This notebook follows a nanobody modelled against SdhE, the bacterial FAD assembly factor, a small helical protein that helps attach FAD to succinate dehydrogenase.

Target, SdhE: MDILRKKLLFRSSHRGTKEMDILLGTFFKDNYDLLNEKELLEFKLLLMITDKALSDWLIMGKNAPEIDNIEISKRLKEYVIKRALKN

Starting nanobody: QVQLQESGGGLVMTGGSLRLSCAVSGRTFSVLVMAWFRQAPGKEREFVSGMFWDGSFKYSADSVKDRFTISRDKTKNTVYLQMNSLKPEDTAVYYCAAITLGGRNATPDNLFKVYWGQGTQVTVSS

A model of the two together, with the target as the first chain:
Amino acid sequence: MDILRKKLLFRSSHRGTKEMDILLGTFFKDNYDLLNEKELLEFKLLLMITDKALSDWLIMGKNAPEIDNIEISKRLKEYVIKRALKN
Amino acid sequence: QVQLQESGGGLVMTGGSLRLSCAVSGRTFSVLVMAWFRQAPGKEREFVSGMFWDGSFKYSADSVKDRFTISRDKTKNTVYLQMNSLKPEDTAVYYCAAITLGGRNATPDNLFKVYWGQGTQVTVSS
């Protein structure tokens, strides 16, 4: 795992809310070998968004163009619903 | 706590249509995903269709994706399963499920909590 991926794994797992730490951290862990350089930079941008904004967008369904414009956010939503349905 | 009550099941002929309803009450703000599952006699419960509570990212099992549509009425907190072109193999008890995040005690193994309805019988006859 390269330096960028190691930094992103740590940052995605230590955001400050338990549920978001788990969702983002496991998303990255499950996908880190599949992300190209562009997608890794997009994930970095996603991590710069506050937990409140991400939670409002992902959980409460609040419209957030700044998140939707980050292409990897669509993969995050897909990951979350598929994981939720496997329970 | 989330409470679910299904309705709309019954007997229908092959090729017919049926719409199931799921009334959702309680802490509905905590619901992340709504889903329908079904269980036929002697088989395990299987996923049918699901969506985020906000109506986005609808997802259905391959066996039903061209025939069944999940939707939600935001004004009533009611989730629907529209079932068209029904076949005898669709005969099952259909369950509504609400999926929430596990809260402060969440772990990777128990991230989600699932609330189930009591189920409604759908029987498709020849």
């Amino acid at each position: 795992m390269d330096i960028l991926r190691k930094k992103l794994l740590f940052r995605s797992s230590h955001r400050g809310t338990k549920e978001m730490d788990i969702l983002l951290g496991t998303f990255f862990k499950d996908n880190y070998d599949l992300l190209n350089e562009k997608e890794l930079l997009e994930f970095k941008l996603l991590l710069m968004i506050t937990d409140k904004a991400l939670s409002d967008w992902l959980i409460m369904g609040k419209n957030a163009p700044e998140i939707d414009n980050i292409e990897i956010s669509k993969r995050l939503k897909e990951y979350v619903i598929k994981r939720a349905l496997k329970n | 706590q989330v409470q679910l009550q299904e309705s709309g099941g019954g007997l229908v002929m092959t090729g017919g249509s049926l719409r199931l309803s799921c009334a959702v009450s309680g802490r509905t703000f905590s619901v992340l995903v709504m889903a329908w599952f079904r269980q036929a006699p002697g088989k395990e419960r299987e996923f049918v269709s699901g969506m985020f509570w906000d109506g986005s990212f609808k997802y259905s099992a391959d066996s039903v994706k061209d025939r069944f549509t999940i939707s939600r009425d935001k004004t009533k907190n009611t989730v629907y399963l529209q079932m068209n072109s029904l076949k005898p193999e669709d005969t099952a008890v259909y369950y509504c499920a609400a999926i929430t995040l596990g809260g402060r005690n969440a772990t990777p193994d128990n991230l989600f909590k699932v609330y189930w309805g009591q189920g409604t019988q759908v029987t498709v006859s020849s």

Residues are numbered sequentially along each chain as shown, not by an antibody scheme. Structures and outcomes alike are computed, not measured: each effect on binding is predicted by scoring a modelled interface.

In the starting model, all three CDRs face a largely helical surface of the target. From CDR1, L32 meets target I59 and V33 meets I81. In CDR2, F52 lies across L58, K77, V80 and I81, F57 covers K77, E78 and I81, and Y59 reaches K82 and L85. D54 pairs its negative charge with target K77. CDR3 supplies L101 against E19 and I59, L111 against I22 and L23, and F112 beside R83, A84 and N87. The backbones of G103 and P108 hydrogen-bond to E19 and R83. The surface is thus a greasy strip edged with charge. This nanobody is the first parent sequence.

## Trial 1: L101F, P108D, F112V

These substitutions all fall in CDR3. L101 rests against target E19 and I59, P108 touches I22 while its backbone hydrogen-bonds to R83, and F112 covers R83, A84 and N87.

The trio ranks worse than the parent sequence, which is kept. F101 still reaches E19 and I59 and adds L23, but D108 only grazes K18, and V112 makes slight contacts where F112 lay broadly. The whole pose shifts too. The smaller V112 probably covers less of the surface, though the trial cannot separate the three changes.

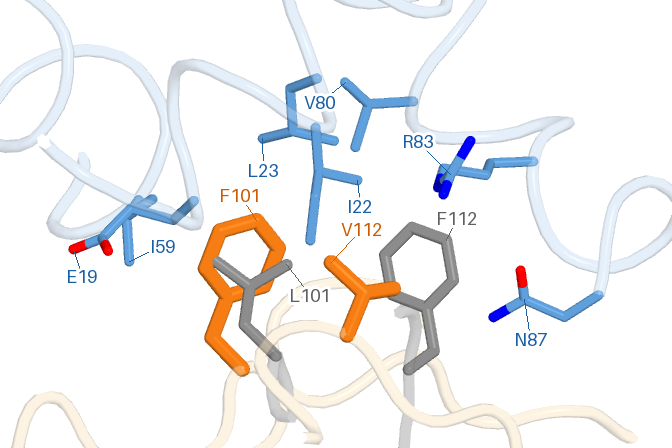
Close-up of L101F and F112V, with the old side chains gray, the new ones orange and target residues, including E19, L23, I59 and R83, blue. Throughout, dashed lines are the polar contacts of just the one model drawn; the discussion ignores those that don't recur across predictions.

## Trial 2: F52N

F52, in CDR2, spreads its ring over target L58, K77, V80 and I81. The substitution puts a short, polar asparagine there.

It is predicted to diminish binding, so F52 stays. N52 keeps only I81 of those neighbors, while F29 gains contact with M60. A likely reason is that a small polar group cannot replace an aromatic ring on this mostly greasy patch.

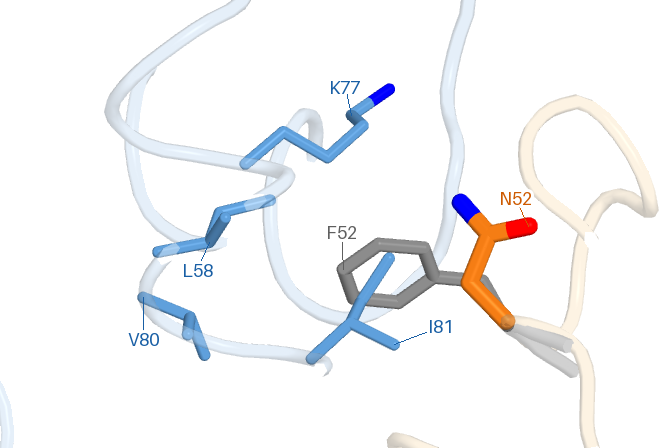
Close-up of F52N beside target L58, K77, V80 and I81.

## Trial 3: F52W, Y59W, I99F

Three positions grow or change their rings. F52 sits as before, Y59 lies against target K82 and L85, and I99, in CDR3, touches A84 and L85.

Together they rank far worse, and the parent sequence is unchanged. The model gives no reliable placement for the variant, so its new contacts cannot be read. Added bulk may crowd an already filled interface, but which substitution matters most is unknown.

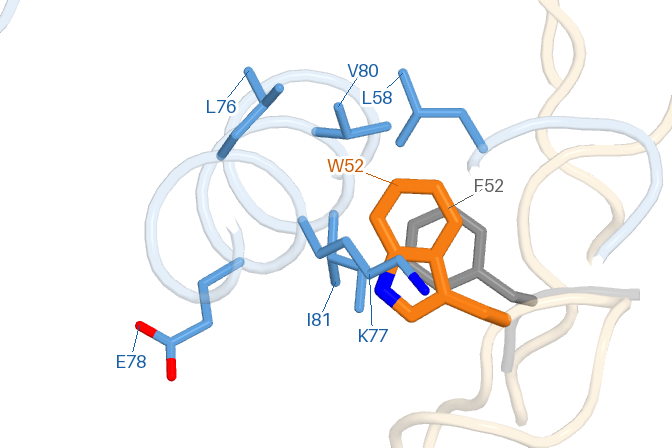
Close-up of F52W near target residues including L58, K77, V80 and I81.

## Trial 4: Y59R

Y59 is tested alone, again starting from its contacts with target K82 and L85. Arginine replaces the aromatic ring with a long, positively charged chain.

The change is predicted to boost binding, and the design carrying R59 becomes the parent sequence. R59 touches E78 and L85 only lightly, and F57 loses its contact with I81, so the contacts alone do not account for the gain. Attraction between arginine's positive charge and the negative charge of E78 is a plausible contributor.

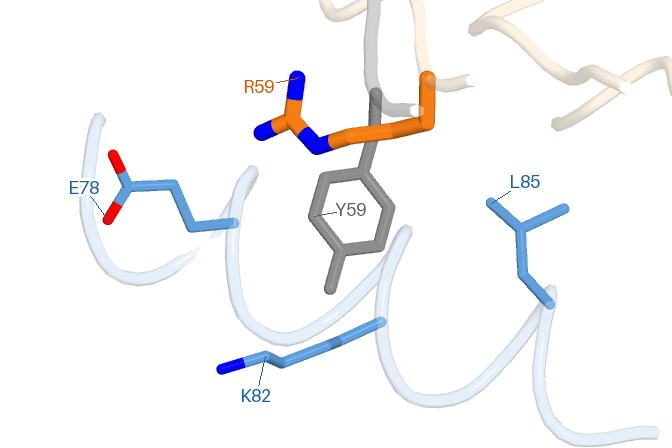
Close-up of Y59R with target E78, K82 and L85.

## Trial 5: R59A

The same position is now cut back to alanine, removing both the length and the charge of R59, which lightly touches target E78 and L85.

The result ranks far worse, and R59 is retained. No trustworthy pose emerges, so there are no new contacts to interpret. The drop fits the idea that a long, positive side chain is useful near E78, even when its modelled contacts look modest.

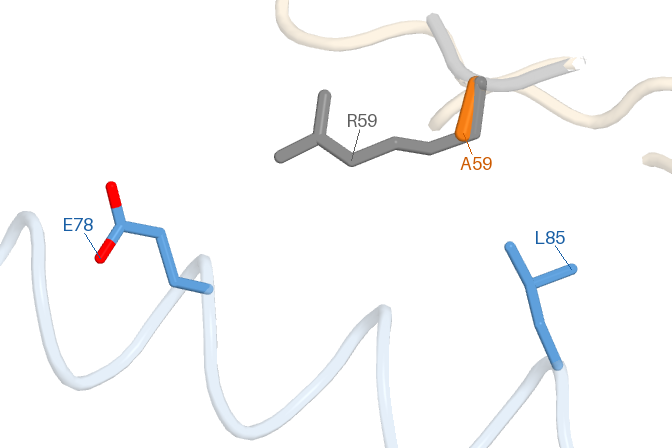
Close-up of R59A laid onto the earlier design's pose, with target E78 and L85.

## Trial 6: M51L

M51 lies in CDR2 and only brushes target I81. Leucine is also hydrophobic, but branched and without sulfur.

This substitution ranks far worse than the parent sequence, so M51 remains. L51 makes no lasting contact with the target. Elsewhere, V33 loses A84 and L85, and V114 loses N87, while D54 forms a salt bridge with K77 and S56 hydrogen-bonds to K77. The losses are consistent with a poorer fit, but the contacts do not explain why so mild a swap should cost so much.

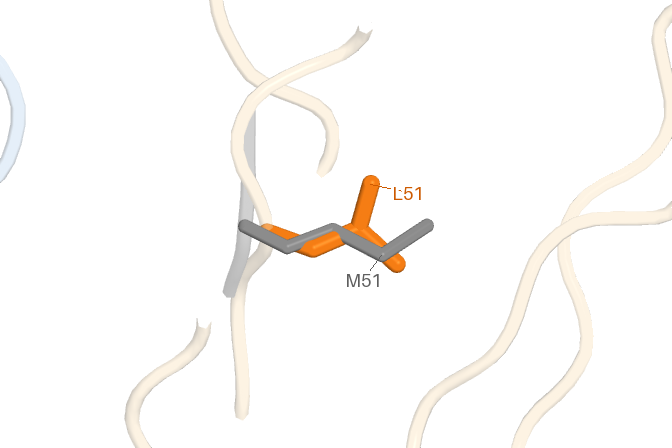
Close-up of M51L, with the old binder laid onto the new pose and no target residue close enough to be drawn.

## Trial 7: V114Y

V114, near the end of CDR3, rests against target N87. Tyrosine brings a larger aromatic ring and a hydroxyl group.

It is predicted to boost binding, and Y114 joins R59 in the new parent sequence. Y114 keeps N87 and its side chain hydrogen-bonds to the backbone of A84. F37 also reaches N87, F57 regains I81, and L111 meets R83. The added size and polar group probably let this position serve both kinds of contact.

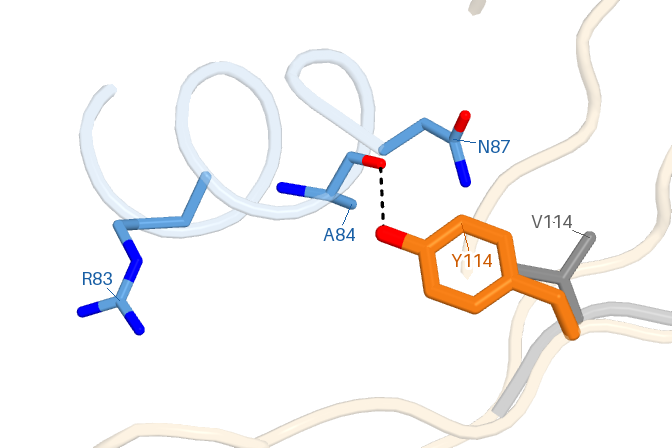
Close-up of V114Y with target R83, A84 and N87.

## Trial 8: D54A

D54, in CDR2, now only skims target G61; its starting salt bridge with K77 is absent from this parent model. Alanine removes the charge.

The predicted ranking is essentially level, and the parent sequence keeps D54. A54 lightly touches I59, M60 and G61, while F29 loses M60. With no salt bridge to give up, losing the charge may simply matter little here.

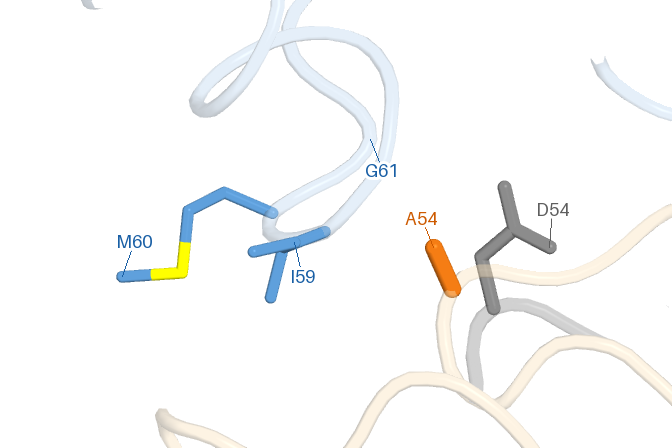
Close-up of D54A with target I59, M60 and G61.

## Trial 9: S30D, F52I, F112T

S30, in CDR1, lightly touches target I59. F52 still covers L58, K77, V80 and I81, while F112 lies against V80, R83 and A84. The substitutions add a charge and remove two aromatic rings.

Their combination ranks far worse, leaving the parent sequence in place. The model offers no dependable pose. Loss of aromatic surface is a reasonable suspect, but the blame cannot be divided among the three.

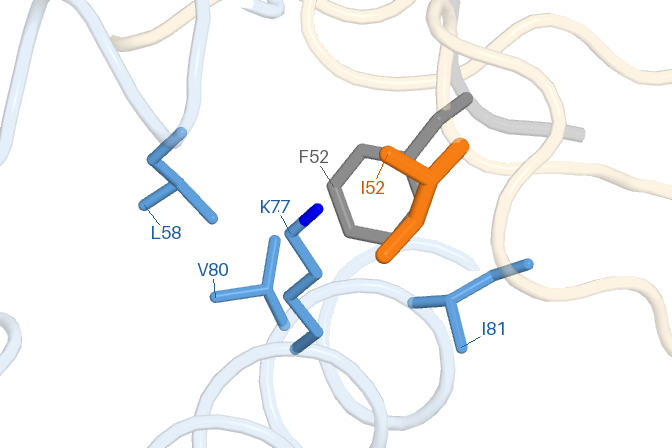
Close-up of F52I with target L58, K77, V80 and I81.

## Trial 10: L32M, M51V, S56W

L32 touches target L58, I59 and V80, M51 grazes I81, and S56 has no lasting target contact. Two hydrophobic residues are exchanged for others, and a small serine becomes a large tryptophan.

The set is predicted to diminish binding severely and is not carried forward. M32 keeps I59 and V80 but loses L58, V51 still skims I81, and W56 finds no stable partner. V33 loses A84 and Y114 loses N87, although D54 regains its salt bridge with K77. That ion pair evidently does not offset the rest; the individual contributions remain unresolved.

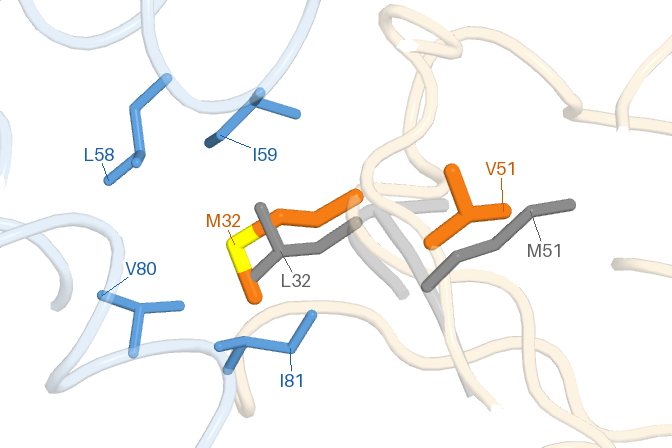
Close-up of L32M and M51V with target L58, I59, V80 and I81.

## Trial 11: D54A, F57N, L111V

D54 grazes target G61, F57 lies along K74, K77, E78 and I81, and L111 touches I22, L23, T26 and R83. All three substitutions shorten or trim the side chain.

This combination ranks better, so A54, N57 and V111 enter the parent sequence. A54 lightly meets L58, I59, M60 and G61. N57 hydrogen-bonds to E78 and keeps I81, while V111 touches E19, I22 and L23. R59 now rests against I81 and K82, and the backbone of A106 hydrogen-bonds to K18; L32 gives up V80. Asparagine's polarity suits E78, but the gain belongs to the set, not to any one member.

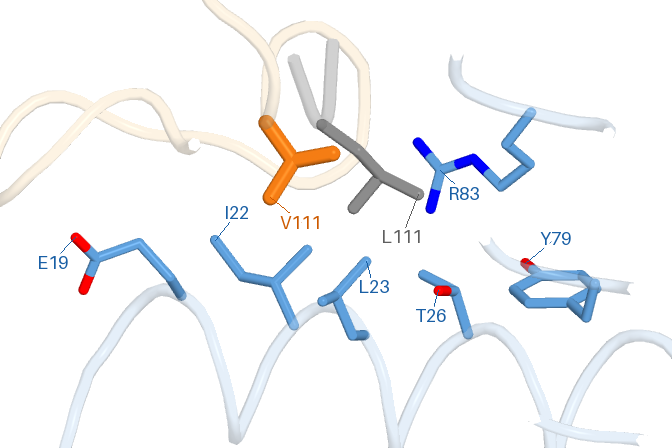
Close-up of L111V with target residues including E19, I22, L23 and R83.

## Trial 12: A106Y

A106 sits in CDR3, where its backbone hydrogen-bonds to target K18. Tyrosine adds a bulky aromatic side chain.

The variant ranks worse, and A106 is kept. Y106 gains I22 but loses the K18 bond. The backbone bonds from G103 to E19 and from R104 to K18 also vanish, as does V111's contact with L23. The larger side chain probably disturbs how this loop settles.

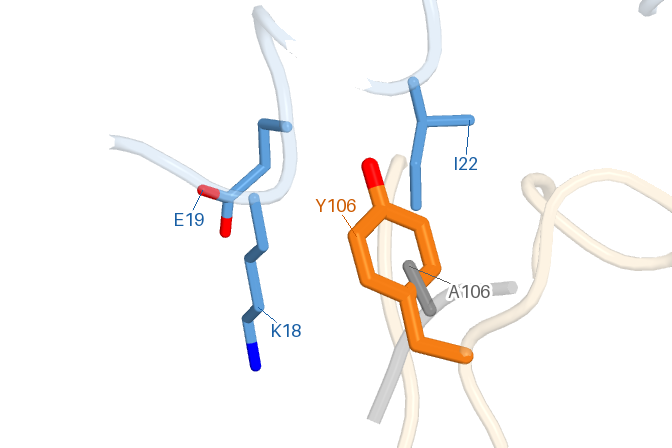
Close-up of A106Y with target K18, E19 and I22.

## Trial 13: L101S

L101 now lies against target E19 and L23. Serine is smaller and polar.

It is predicted to diminish binding by a large margin, so L101 stays. S101 hydrogen-bonds to E19 and still touches it, yet contact with L23 disappears. The new polar bond apparently does not repay the lost greasy contact.

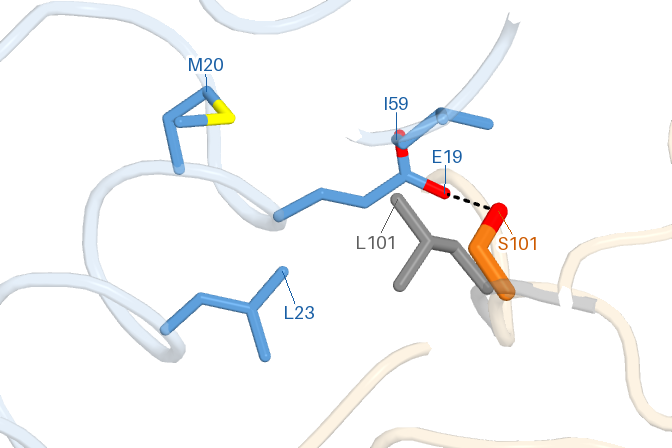
Close-up of L101S with target E19, M20, L23 and I59.

## Trial 14: M51R, F112R, Y114F

M51 skims target I81, F112 covers L23, V80, R83 and A84, and Y114 touches N87 while hydrogen-bonding to the backbone of A84. The changes introduce two positive charges and remove tyrosine's hydroxyl.

The trio ranks far worse and the parent sequence stands. No reliable pose is available. Placing R112 near target R83 may cause repulsion, but the separate effects cannot be told apart.

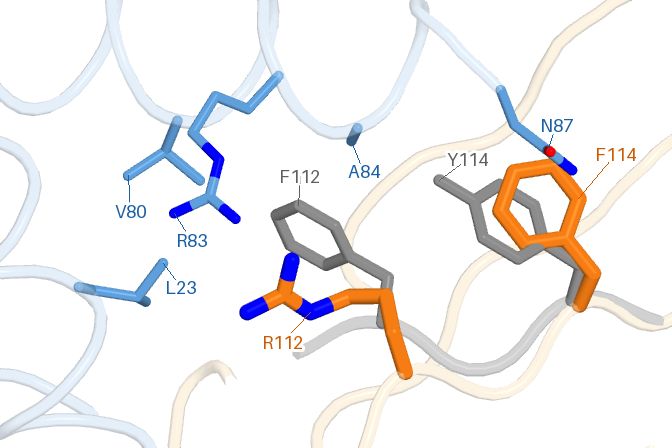
Close-up of F112R and Y114F laid onto the earlier design's pose, with target L23, V80, R83, A84 and N87.

## Trial 15: G102K

G102, in CDR3, only brushes target E19. Lysine adds a long, positively charged side chain.

The ranking hardly moves, and G102 is retained. K102 makes no lasting target contact, and the backbone bond from G103 to E19 is lost. The side chain probably points toward solvent, so its charge brings no visible benefit.

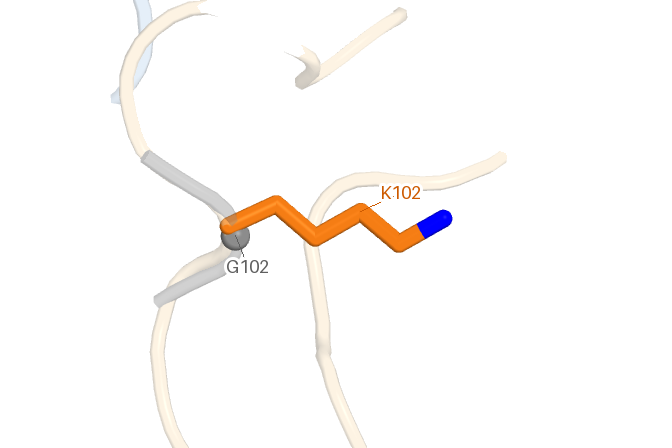
Close-up of G102K, with no target residue close enough to be drawn.

## Trial 16: L101R

L101 again starts against target E19 and L23. Arginine offers a positive charge beside acidic E19.

Even so, the variant ranks far worse, and L101 remains. R101 does form a salt bridge with E19 and touches I59, but L23 is lost. R104's backbone bond to K18 and F112's contact with V80 go too. As with serine, a polar link to E19 seems a poor exchange for leucine's hydrophobic fit.

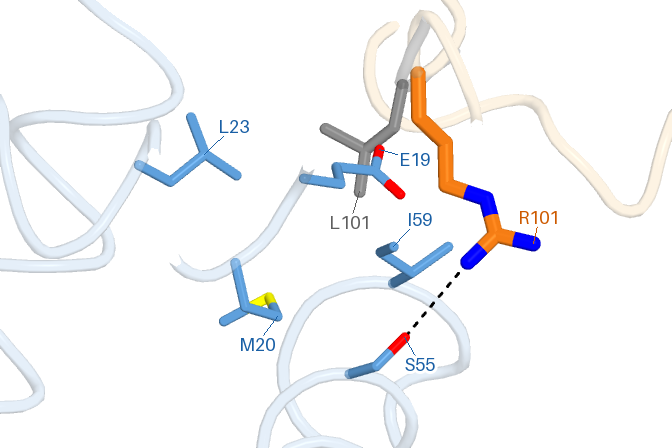
Close-up of L101R with target residues including E19, L23 and I59.

## Trial 17: F29K, L32I, V33D

These CDR1 substitutions change F29, which lightly touches target I59 and M60; L32, which rests against L58 and I59; and V33, which meets I81, A84 and L85.

Together they rank far worse, and the parent sequence is unchanged. The model does not settle on a credible pose. Burying D33's negative charge among hydrophobic residues is a likely problem, though the trial does not isolate it.

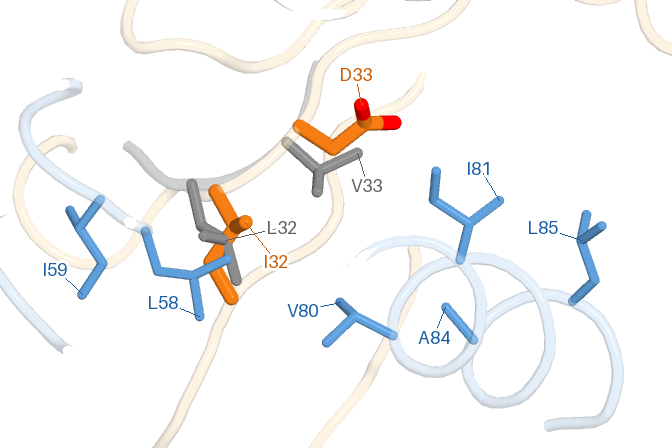
Close-up of L32I and V33D with target L58, I59, V80, I81, A84 and L85.

## The final design

The overall best is the parent sequence that emerged from trial 11. It carries D54A, F57N, Y59R, L111V and V114Y, is modelled with confidence, and ranks far better than the start.

Final nanobody: QVQLQESGGGLVMTGGSLRLSCAVSGRTFSVLVMAWFRQAPGKEREFVSGMFWAGSNKRSADSVKDRFTISRDKTKNTVYLQMNSLKPEDTAVYYCAAITLGGRNATPDNVFKYYWGQGTQVTVSS

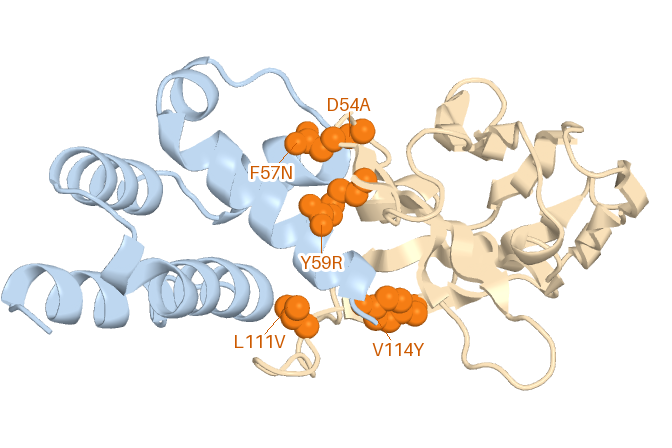
The whole final complex, with the target pale blue, the binder pale orange and the side chains that differ from the start shown as orange spheres.

## What this target wants from a binder

The predictions favor a hydrophobic core with selected polar contacts at its edge. In the binder, L101 is the clearest anchor: serine and arginine each fail there alone, despite new polar links to target E19. Keep a medium-sized hydrophobic side chain against L23. F52 should stay aromatic over L58, V80 and I81; asparagine alone is worse, and tryptophan and isoleucine appear only in failed sets. F112, L32 and V33 also look best left hydrophobic, though their evidence comes only from combinations.

Near target E78, position 59 favors a long, positive arginine over tyrosine or alanine. Position 114 favors tyrosine, which reaches N87 and the backbone of A84. N57 and V111 suit the best design, but only as part of a joint change with A54; alone, D54A is neutral.

Keep position 106 small, and leave M51 alone, even though its contacts do not show why. Avoid trading greasy contact for a salt bridge, adding bulk to the packed loops, or placing charge in the hydrophobic core.